Mutations in an antibody Fv designed against a Pseudomonas DUF3077 protein

The target is a DUF3077 domain-containing protein from Pseudomonas, possibly a single domain of it (residues unprefixed): MSIRPLERIADDAVEAVSYGREQTQWLAALAAAIKLDLRHGKGVHAEALAGLSHYLSYDCANYLDCEVERLRKELDAAGGAQ

The starting Fv (heavy chain H:, light chain L:, each numbered sequentially): VH: QVQLQQSGAELVKPGASVKLSCKASGYTLIYRRFYWVKQRPGQGLEWIGEISLSSGYENFNEKFKSKATLTVDKSSSTAYMQLSSLTSEDSAVYYCTRAMPMAYWGQGTLVTVSA VL: DIQMTQSPASLSVSVGETVTITCRASENVHYYLAWYQQKQGKSPQLLVYAASFLADGVPSRFSGSGSGTQYSLKINSLQSEDFGSYYCQHHYRGSATFGGGTKLEIK

Predicted complex (target, then binder):
């Protein structure tokens, strides 16, 4: 609708980066769980944990891709880039 | 282990407004967006729009931009959709969902618009 | 604005048959394509994402394929629990449009 102030666009960009940081922490935890399962659990859960990791990564990448596209458009409208 | 609990059925009069809620629990904190879907009786699924839990940014299907208002309460992990100026065309089941593609669906809220 | 054309709209088949449902997008959706199953009176459930990846717990008789503007869902050796409605959906670049649906009925 209206062109948003640069401060709000910047806040959204920080939130997207913060989200990426959080998701990376979750993925690191899943990778650690897979390693522990292979070491202690004979890999009983490894395939399911890898499947969850794949889906979570796909969702995160899609969200961030949408945010990058949206924020680029908002910056162009605010006259920041051509 | 992700659960989306939607508010109960609504019976409302034409011209009124209704506000639906969707509370997320379980691993839902790792998914940023709530999505809303409409399904009229015997008909297909329509995407209404989405809202980011963290930023509050909304993205709408143009068809619903003047009909629906989306909000979130970050502290309770709850999304809300308000439907305004209700008509018989708004009688439907409304689903909230999370993740894209939509892996987590609420049970749906039936809205009936009747004189 | 990307439109999704899903076919057929309905299909009457017997248990044990193989079914193919198709979706055509008006533009390339770059594998951002999902399939959902909805049984009567229930919420939809995700079957396939990223065009060809099965969601957790989905039987291997389901498969997705396609690229660009054309995608398919195939159900081999239909079971009685597979009857219901099926929807494709793209989620390319900030929009999320469903196909019109396919009602799969027992013959």
């Amino acid at each position: 609708m209206s062109i948003r102030p640069l401060e709000r666009i910047a806040d959204d960009a920080v939130e997207a980066v913060s989200y990426g940081r959080e998701q990376t922490q979750w993925l690191a935890a899943l990778a650690a769980a897979i390693k522990l399962d292979l070491r202690h659990g004979k890999g009983v859960h490894a395939e399911a944990l890898a499947g969850l990791s794949h889906y979570l990564s796909y969702d995160c990448a899609n969200y961030l891709d949408c945010e990058v596209e949206r924020l680029r458009k908002e910056l162009d409208a605010a006259g920041g880039a051509q | 282990q992700v659960q989306l609990q939607q508010s109960g059925a609504e019976l409302v009069k034409p011209g009124a407004s209704v506000k639906l809620s969707c509370k997320a629990s379980g691993y839902t904190l790792i998914y940023r967006r709530f999505y809303w879907v409409k399904q009229r009786p015997g008909q297909g699924l329509e995407w209404i729009g989405e809202i980011s839990l963290s930023s509050g940014y909304e993205n709408f299907n143009e068809k619903f931009k003047s009909k629906a208002t989306l909000t979130v309460d970050k502290s309770s992990s709850t999304a809300y959709m308000q439907l305004s100026s209700l008509t018989s065309e708004d009688s439907a089941v409304y689903y909230c969902t999370r993740a894209m593609p939509m892996a987590y669906w609420g049970q749906g809220t039936l809205v009936t618009v009747s004189a | 604005d990307i439109q999704m054309t899903q076919s057929p709209a309905s299909l009457s088949v017997s248990v044990g048959e193989t079914v193919t449902i198709t979706c055509r997008a008006s533009e390339n959706v770059h594998y951002y394509l999902a399939w959902y199953q909805q049984k009567q009176g229930k919420s939809p459930q995700l079957l396939v994402y990223a065009a060809s990846f099965l969601a957790d717990g989905v039987p291997s008789r389901f498969s997705g394929s396609g690229s660009g503007t054309q995608y398919s869902l195939k159900i081999n050796s239909l079971q009685s629990e597979d009857f219901g409605s099926y929807y494709c959906q793209h989620h390319y670049r900030g929009s999320a449009t469903f196909g019109g649906g396919t009602k799969l009925e027992i013959k």

All structures and binding effects are computed predictions rather than measurements.

Round 1 tests H:Y57->D/L:Y32->L/L:H91->L. H:Y57 in CDR-H2 lies against R70, L:Y32 in CDR-L1 against Y58, and L:H91 in CDR-L3 hydrogen-bonds to Y58 and N62. The modelled interaction gets weaker. The variant has no reliable pose, so the loss of aromatic and polar contacts is only a possible cause.

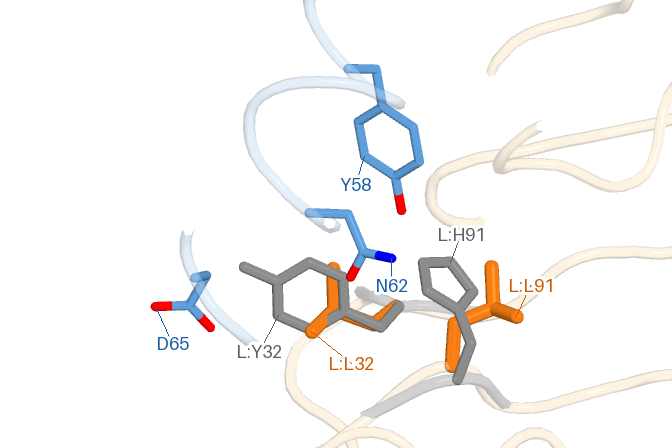
L:H91->L and L:Y32->L near Y58, N62 and D65, overlaid on the earlier pose, with old side chains gray, new ones orange and target residues blue. Here and below, any dashes link polar atoms that lie close in one sampled model; the text counts only contacts that most of the models share.

Round 2, again from the start, makes H:Y57->Q/L:Y31->W/L:Y32->F, where L:Y31 only grazes Y58. This variant is expected to be a weaker binder. Its placement is also uncertain. Both rounds alter H:Y57 and L:Y32, so either tyrosine may matter.

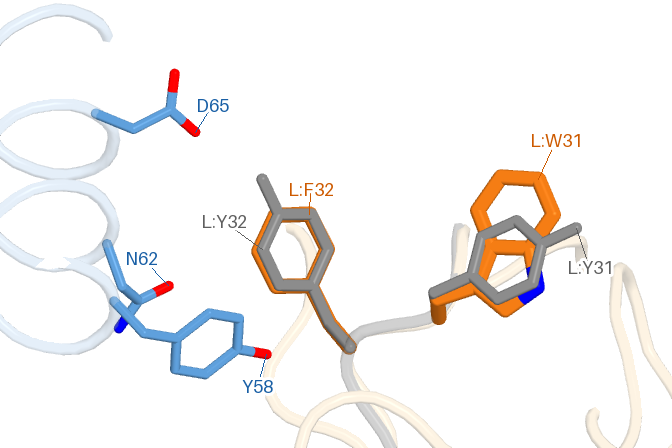
L:Y32->F and L:Y31->W near Y58, N62 and D65, overlaid on the earlier pose.

Round 3 applies H:Y31->F/L:F53->Y. H:Y31 in CDR-H1 rests on Y55, L56 and D59, and L:F53 in CDR-L2 on H54. The modelled interaction strengthens, and this becomes the working design. Both rings keep their partners, while H:S54 gains a hydrogen bond to Y63 and H:I30 leaves W26. Shedding a hydroxyl beside the hydrophobic L56 may help, though neither mutation is tested alone.

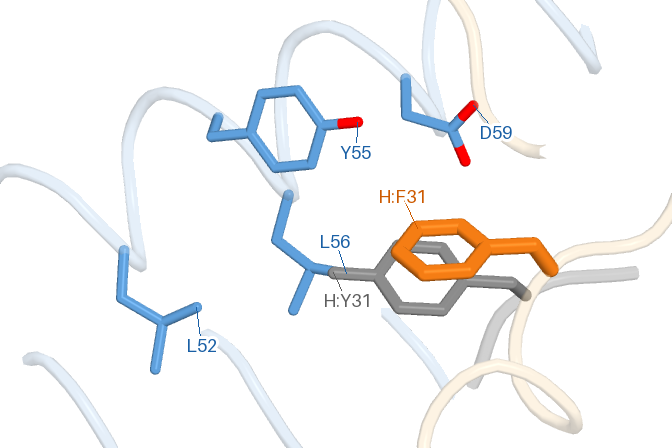
H:Y31->F beside L52, Y55, L56 and D59.

Round 4 introduces H:I30->H/H:Y57->F/L:Y49->P. H:I30 brushes Y19, Q23 and L56, and H:Y57 meets R70. The framework residue L:Y49 lies against H54, Y55 and Y58, hydrogen-bonding to H54 and the Y55 backbone. A much weaker binder is expected. No dependable pose emerges, but proline could not supply the tyrosine's bonds and may distort the strand.

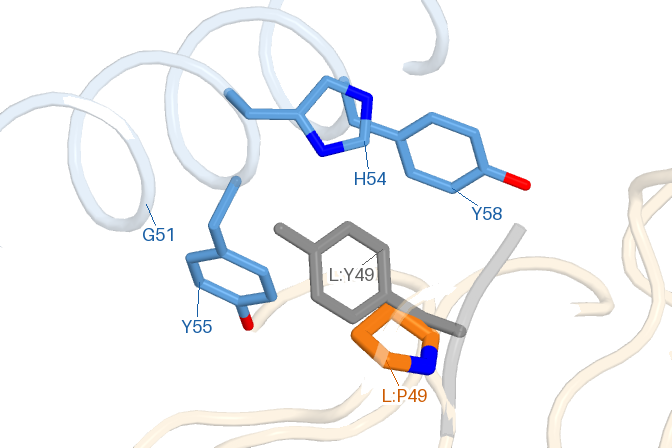
L:Y49->P near G51, H54, Y55 and Y58, overlaid on the earlier pose.

Round 5 makes H:P101->I/H:Y104->F/L:Y32->S. In CDR-H3, H:P101 contacts Y55 and Y58, with a backbone hydrogen bond to Y55, and H:Y104 touches Y55. L:Y32 sits on Y58. The modelled interaction weakens. H:I101 reaches D59 but lacks the backbone bond, H:F104 has no stable partner, and L:S32 only skims Y58 and N62. H:F31 also loses Y55 and D59, so poorer coverage of the target's tyrosines may outweigh a new H:R98 salt bridge to D59.

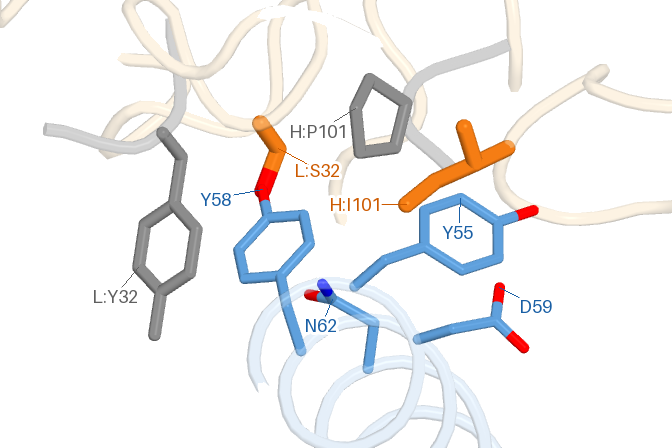
H:P101->I and L:Y32->S beside Y55, Y58, D59 and N62.

Round 6 pairs H:S52->L/L:Y49->A, replacing a CDR-H2 serine at the edge of Y63 and the tyrosine spanning H54, Y55 and Y58. The modelled interaction gets far weaker. The pose is unreliable, but alanine is presumably too short to stand in for that ring.

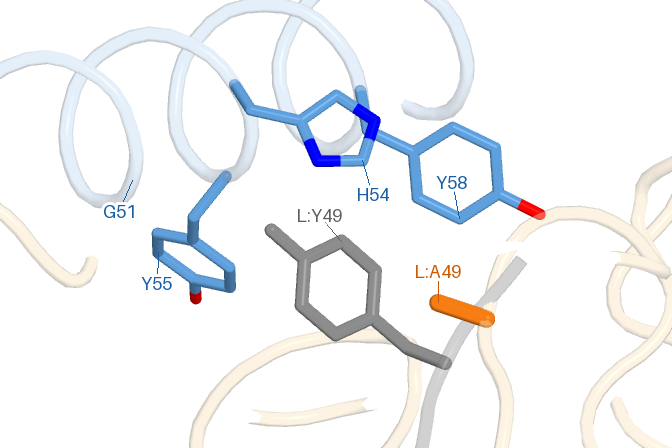
L:Y49->A near G51, H54, Y55 and Y58.

Round 7 tests H:S52->D/H:P101->A/L:Y31->N. H:S52 and L:Y31 make only glancing contacts, whereas H:P101 rests on Y55 and Y58. The variant is expected to be a stronger binder and becomes the working design. H:D52 hydrogen-bonds to Y63 despite the nearby negative E67, H:A101 retains the backbone bond to Y55, and L:N31 stays peripheral. H:S54 switches from Y63 to E15, and H:M100 settles onto Y63 and C66. Better engagement around Y63 may explain the gain.

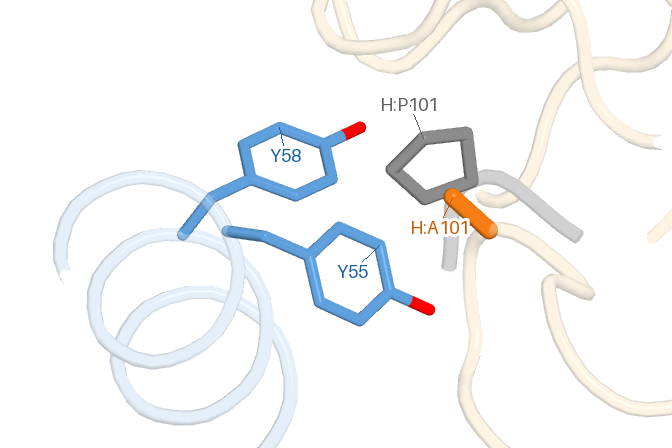
H:P101->A beside Y55 and Y58.

Round 8 changes CDR-H3 with H:A99->S/H:M100->A/H:M102->L. H:A99 touches Y55, and H:M102 has no consistent partner. H:M100 covers N62, Y63 and C66, with its backbone bonded to D59. The modelled interaction is essentially unchanged, and the working design stays. H:S99 adds a hydrogen bond to Y55, perhaps offset by H:A100 falling short of Y63 and C66 and by L:H91 leaving Y58.

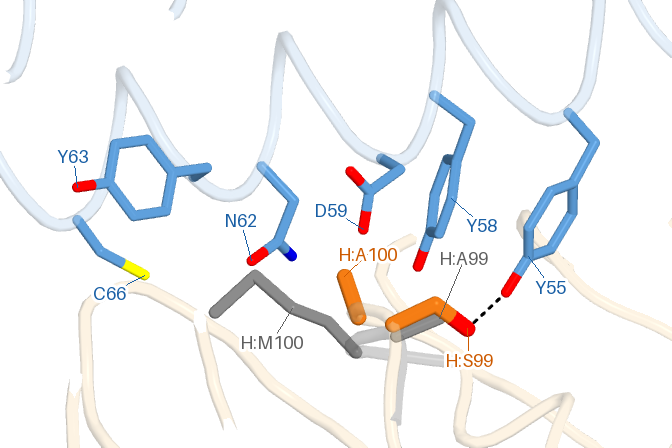
H:M100->A and H:A99->S among Y55, Y58, D59, N62, Y63 and C66.

Round 9 applies H:D52->S/L:Y49->T, changing the residues that hydrogen-bond to Y63 and H54, respectively. The result is expected to be a far weaker binder. H:S52 makes no lasting contact, and L:T49 scarcely reaches H54, Y55 and Y58. Earlier working designs tolerate H:S52, so the missing tyrosine is the likelier cause.

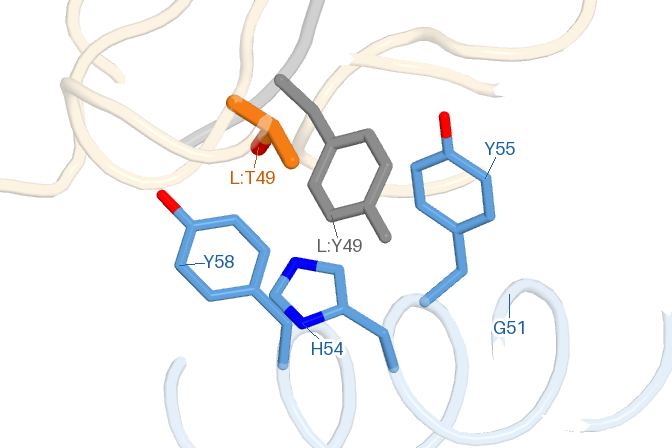
L:Y49->T near G51, H54, Y55 and Y58.

Round 10 combines H:A99->V/H:M100->N/L:Y49->S, at residues that together cover the helical face from H54 to C66. The modelled interaction weakens sharply. H:V99 just grazes D59, H:N100 lies on Y58 without the backbone bond to D59, and L:S49 hardly meets H54. The interface appears to shift, possibly because serine cannot hold the helix as the ring does.

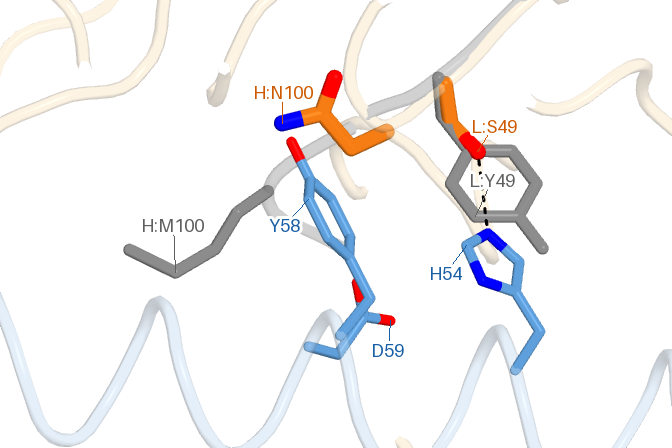
H:M100->N and L:Y49->S near H54, Y58 and D59, with the old binder overlaid on the new pose.

Round 11 makes H:A99->S/L:H91->N. H:A99 touches Y55, while L:H91 lies against Y58 and hydrogen-bonds to it, with a backbone bond to N62. A stronger binder is expected, and both mutations enter the working design. L:N91 keeps only the N62 bond, and H:A101 trades its backbone bond to Y55 for packing. H:S99 hydrogen-bonds to Y55 as in round 8, but with H:M100 intact, which may let that bond yield a net gain.

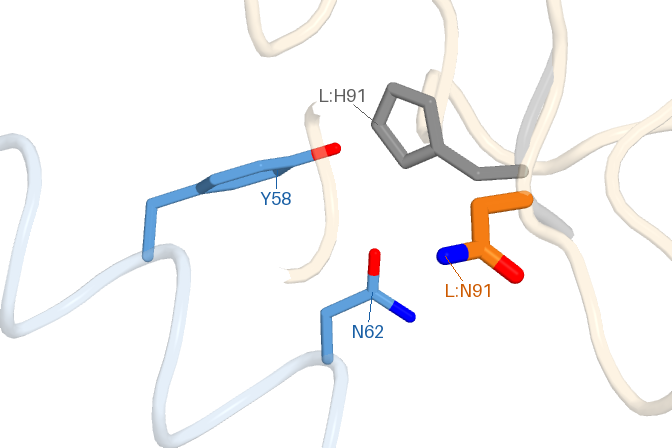
L:H91->N beside Y58 and N62.

Round 12 tests H:R33->G/L:Y49->M. H:R33 in CDR-H1 rests on Y63 and forms a salt bridge with E67, close to the positive R70, and L:Y49 retains its hydrogen bonds. The modelled interaction becomes much weaker. H:G33 loses contact with the target, while L:M49 covers Y55 and Y58 but not H54. Hydrophobic bulk may be insufficient here, although the lost salt bridge could also be responsible.

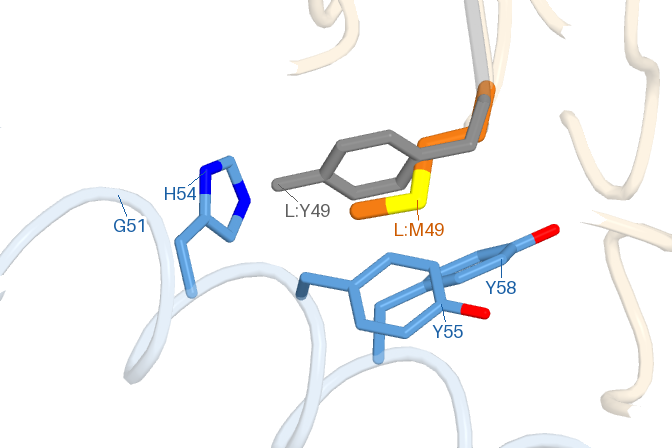
L:Y49->M near G51, H54, Y55 and Y58.

Round 13 introduces H:S54->G/L:Y53->E. H:S54 hydrogen-bonds to E15, and L:Y53 leans on H54. The variant is expected to bind about as well, and is not adopted. Glycine gives up the E15 bond, whereas L:E53 keeps the H54 contact and adds a hydrogen bond, so the effects may cancel.

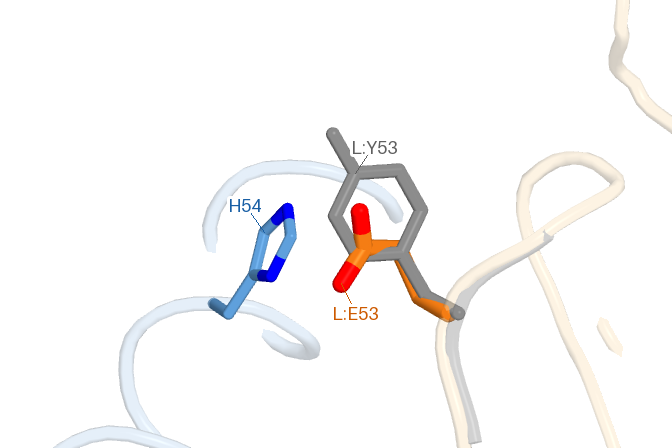
L:Y53->E beside H54.

Round 14 pairs H:R32->M/H:A101->I. H:R32 forms salt bridges with E15 and E22, bonds to the E15 backbone and lies along Y19 and Y63. H:A101 touches Y55. The modelled interaction holds level, leaving the working design in place. H:M32 preserves only the tyrosine packing. H:I101 contacts Y55, Y58 and D59, with backbone bonds to Y55 and D59, perhaps compensating for the lost charge pairs.

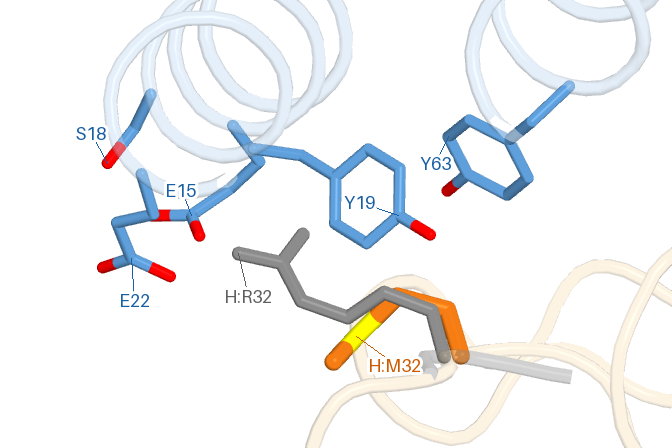
H:R32->M among E15, S18, Y19, E22 and Y63.

Round 15 applies H:Y27->P/H:A103->P, where H:Y27 in CDR-H1 contacts L52 and H:A103 in CDR-H3 contacts Y55. The variant is expected to be a weaker binder. H:P27 loses L52, while H:P103 stays on Y55. H:F31 leaves L56 and H:M100 loses its backbone bond to D59, suggesting that the prolines reshape the loops.

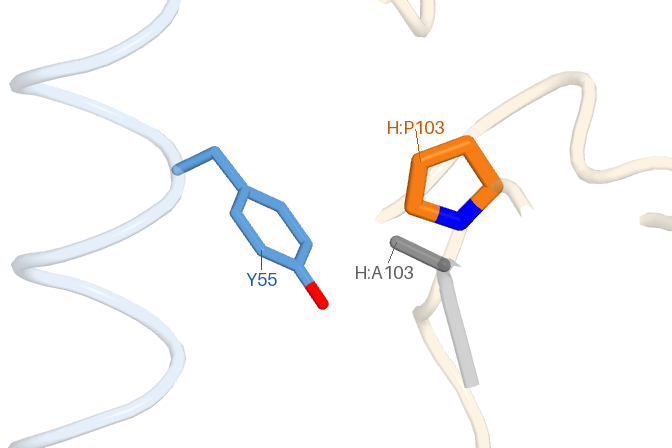
H:A103->P beside Y55.

The best design is that of round 11, carrying H:Y31->F/H:S52->D/H:A99->S/H:P101->A/L:Y31->N/L:F53->Y/L:H91->N. It has a confidently modelled interface and is expected to be a much stronger binder than the start.

Its sequence: VH: QVQLQQSGAELVKPGASVKLSCKASGYTLIFRRFYWVKQRPGQGLEWIGEIDLSSGYENFNEKFKSKATLTVDKSSSTAYMQLSSLTSEDSAVYYCTRSMAMAYWGQGTLVTVSA VL: DIQMTQSPASLSVSVGETVTITCRASENVHNYLAWYQQKQGKSPQLLVYAASYLADGVPSRFSGSGSGTQYSLKINSLQSEDFGSYYCQHNYRGSATFGGGTKLEIK

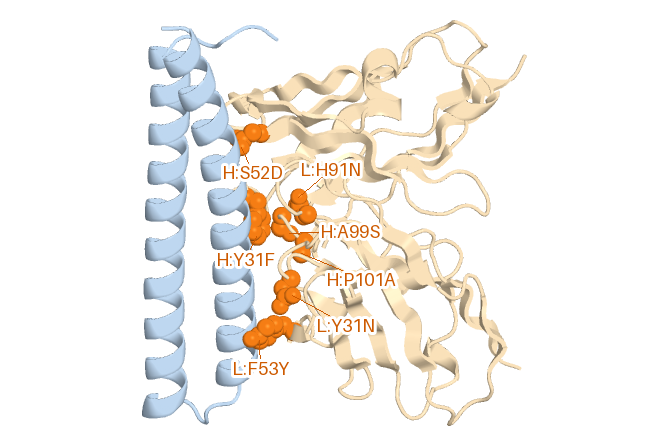
The final complex, with the target pale blue, the binder pale orange and side chains that differ from the start as orange spheres.

The predictions favor a binder that covers the target's helical H54, Y55 and Y58 patch with rings and hydrogen bonds. Tyrosine at L:49 is the clearest preference, since every replacement accompanies a large predicted loss, though always alongside other mutations. The favored arrangement also places phenylalanine at H:31 over Y55 and L56, a small hydroxyl at H:99 for Y55, methionine's long hydrophobic chain at H:100 over Y63 and C66, and a hydrogen-bond acceptor at H:52 for Y63. Arginines at H:32 and H:33 complement E15, E22 and E67, although methionine at H:32 is tolerated together with H:I101.

L:53, H:54, L:91 and H:101 appear more permissive. The predictions argue against replacing the tyrosines at L:49, L:32 and H:57, removing the side chain of H:R33, or introducing prolines together at H:27 and H:103, with the caveat that each is tested only in combination.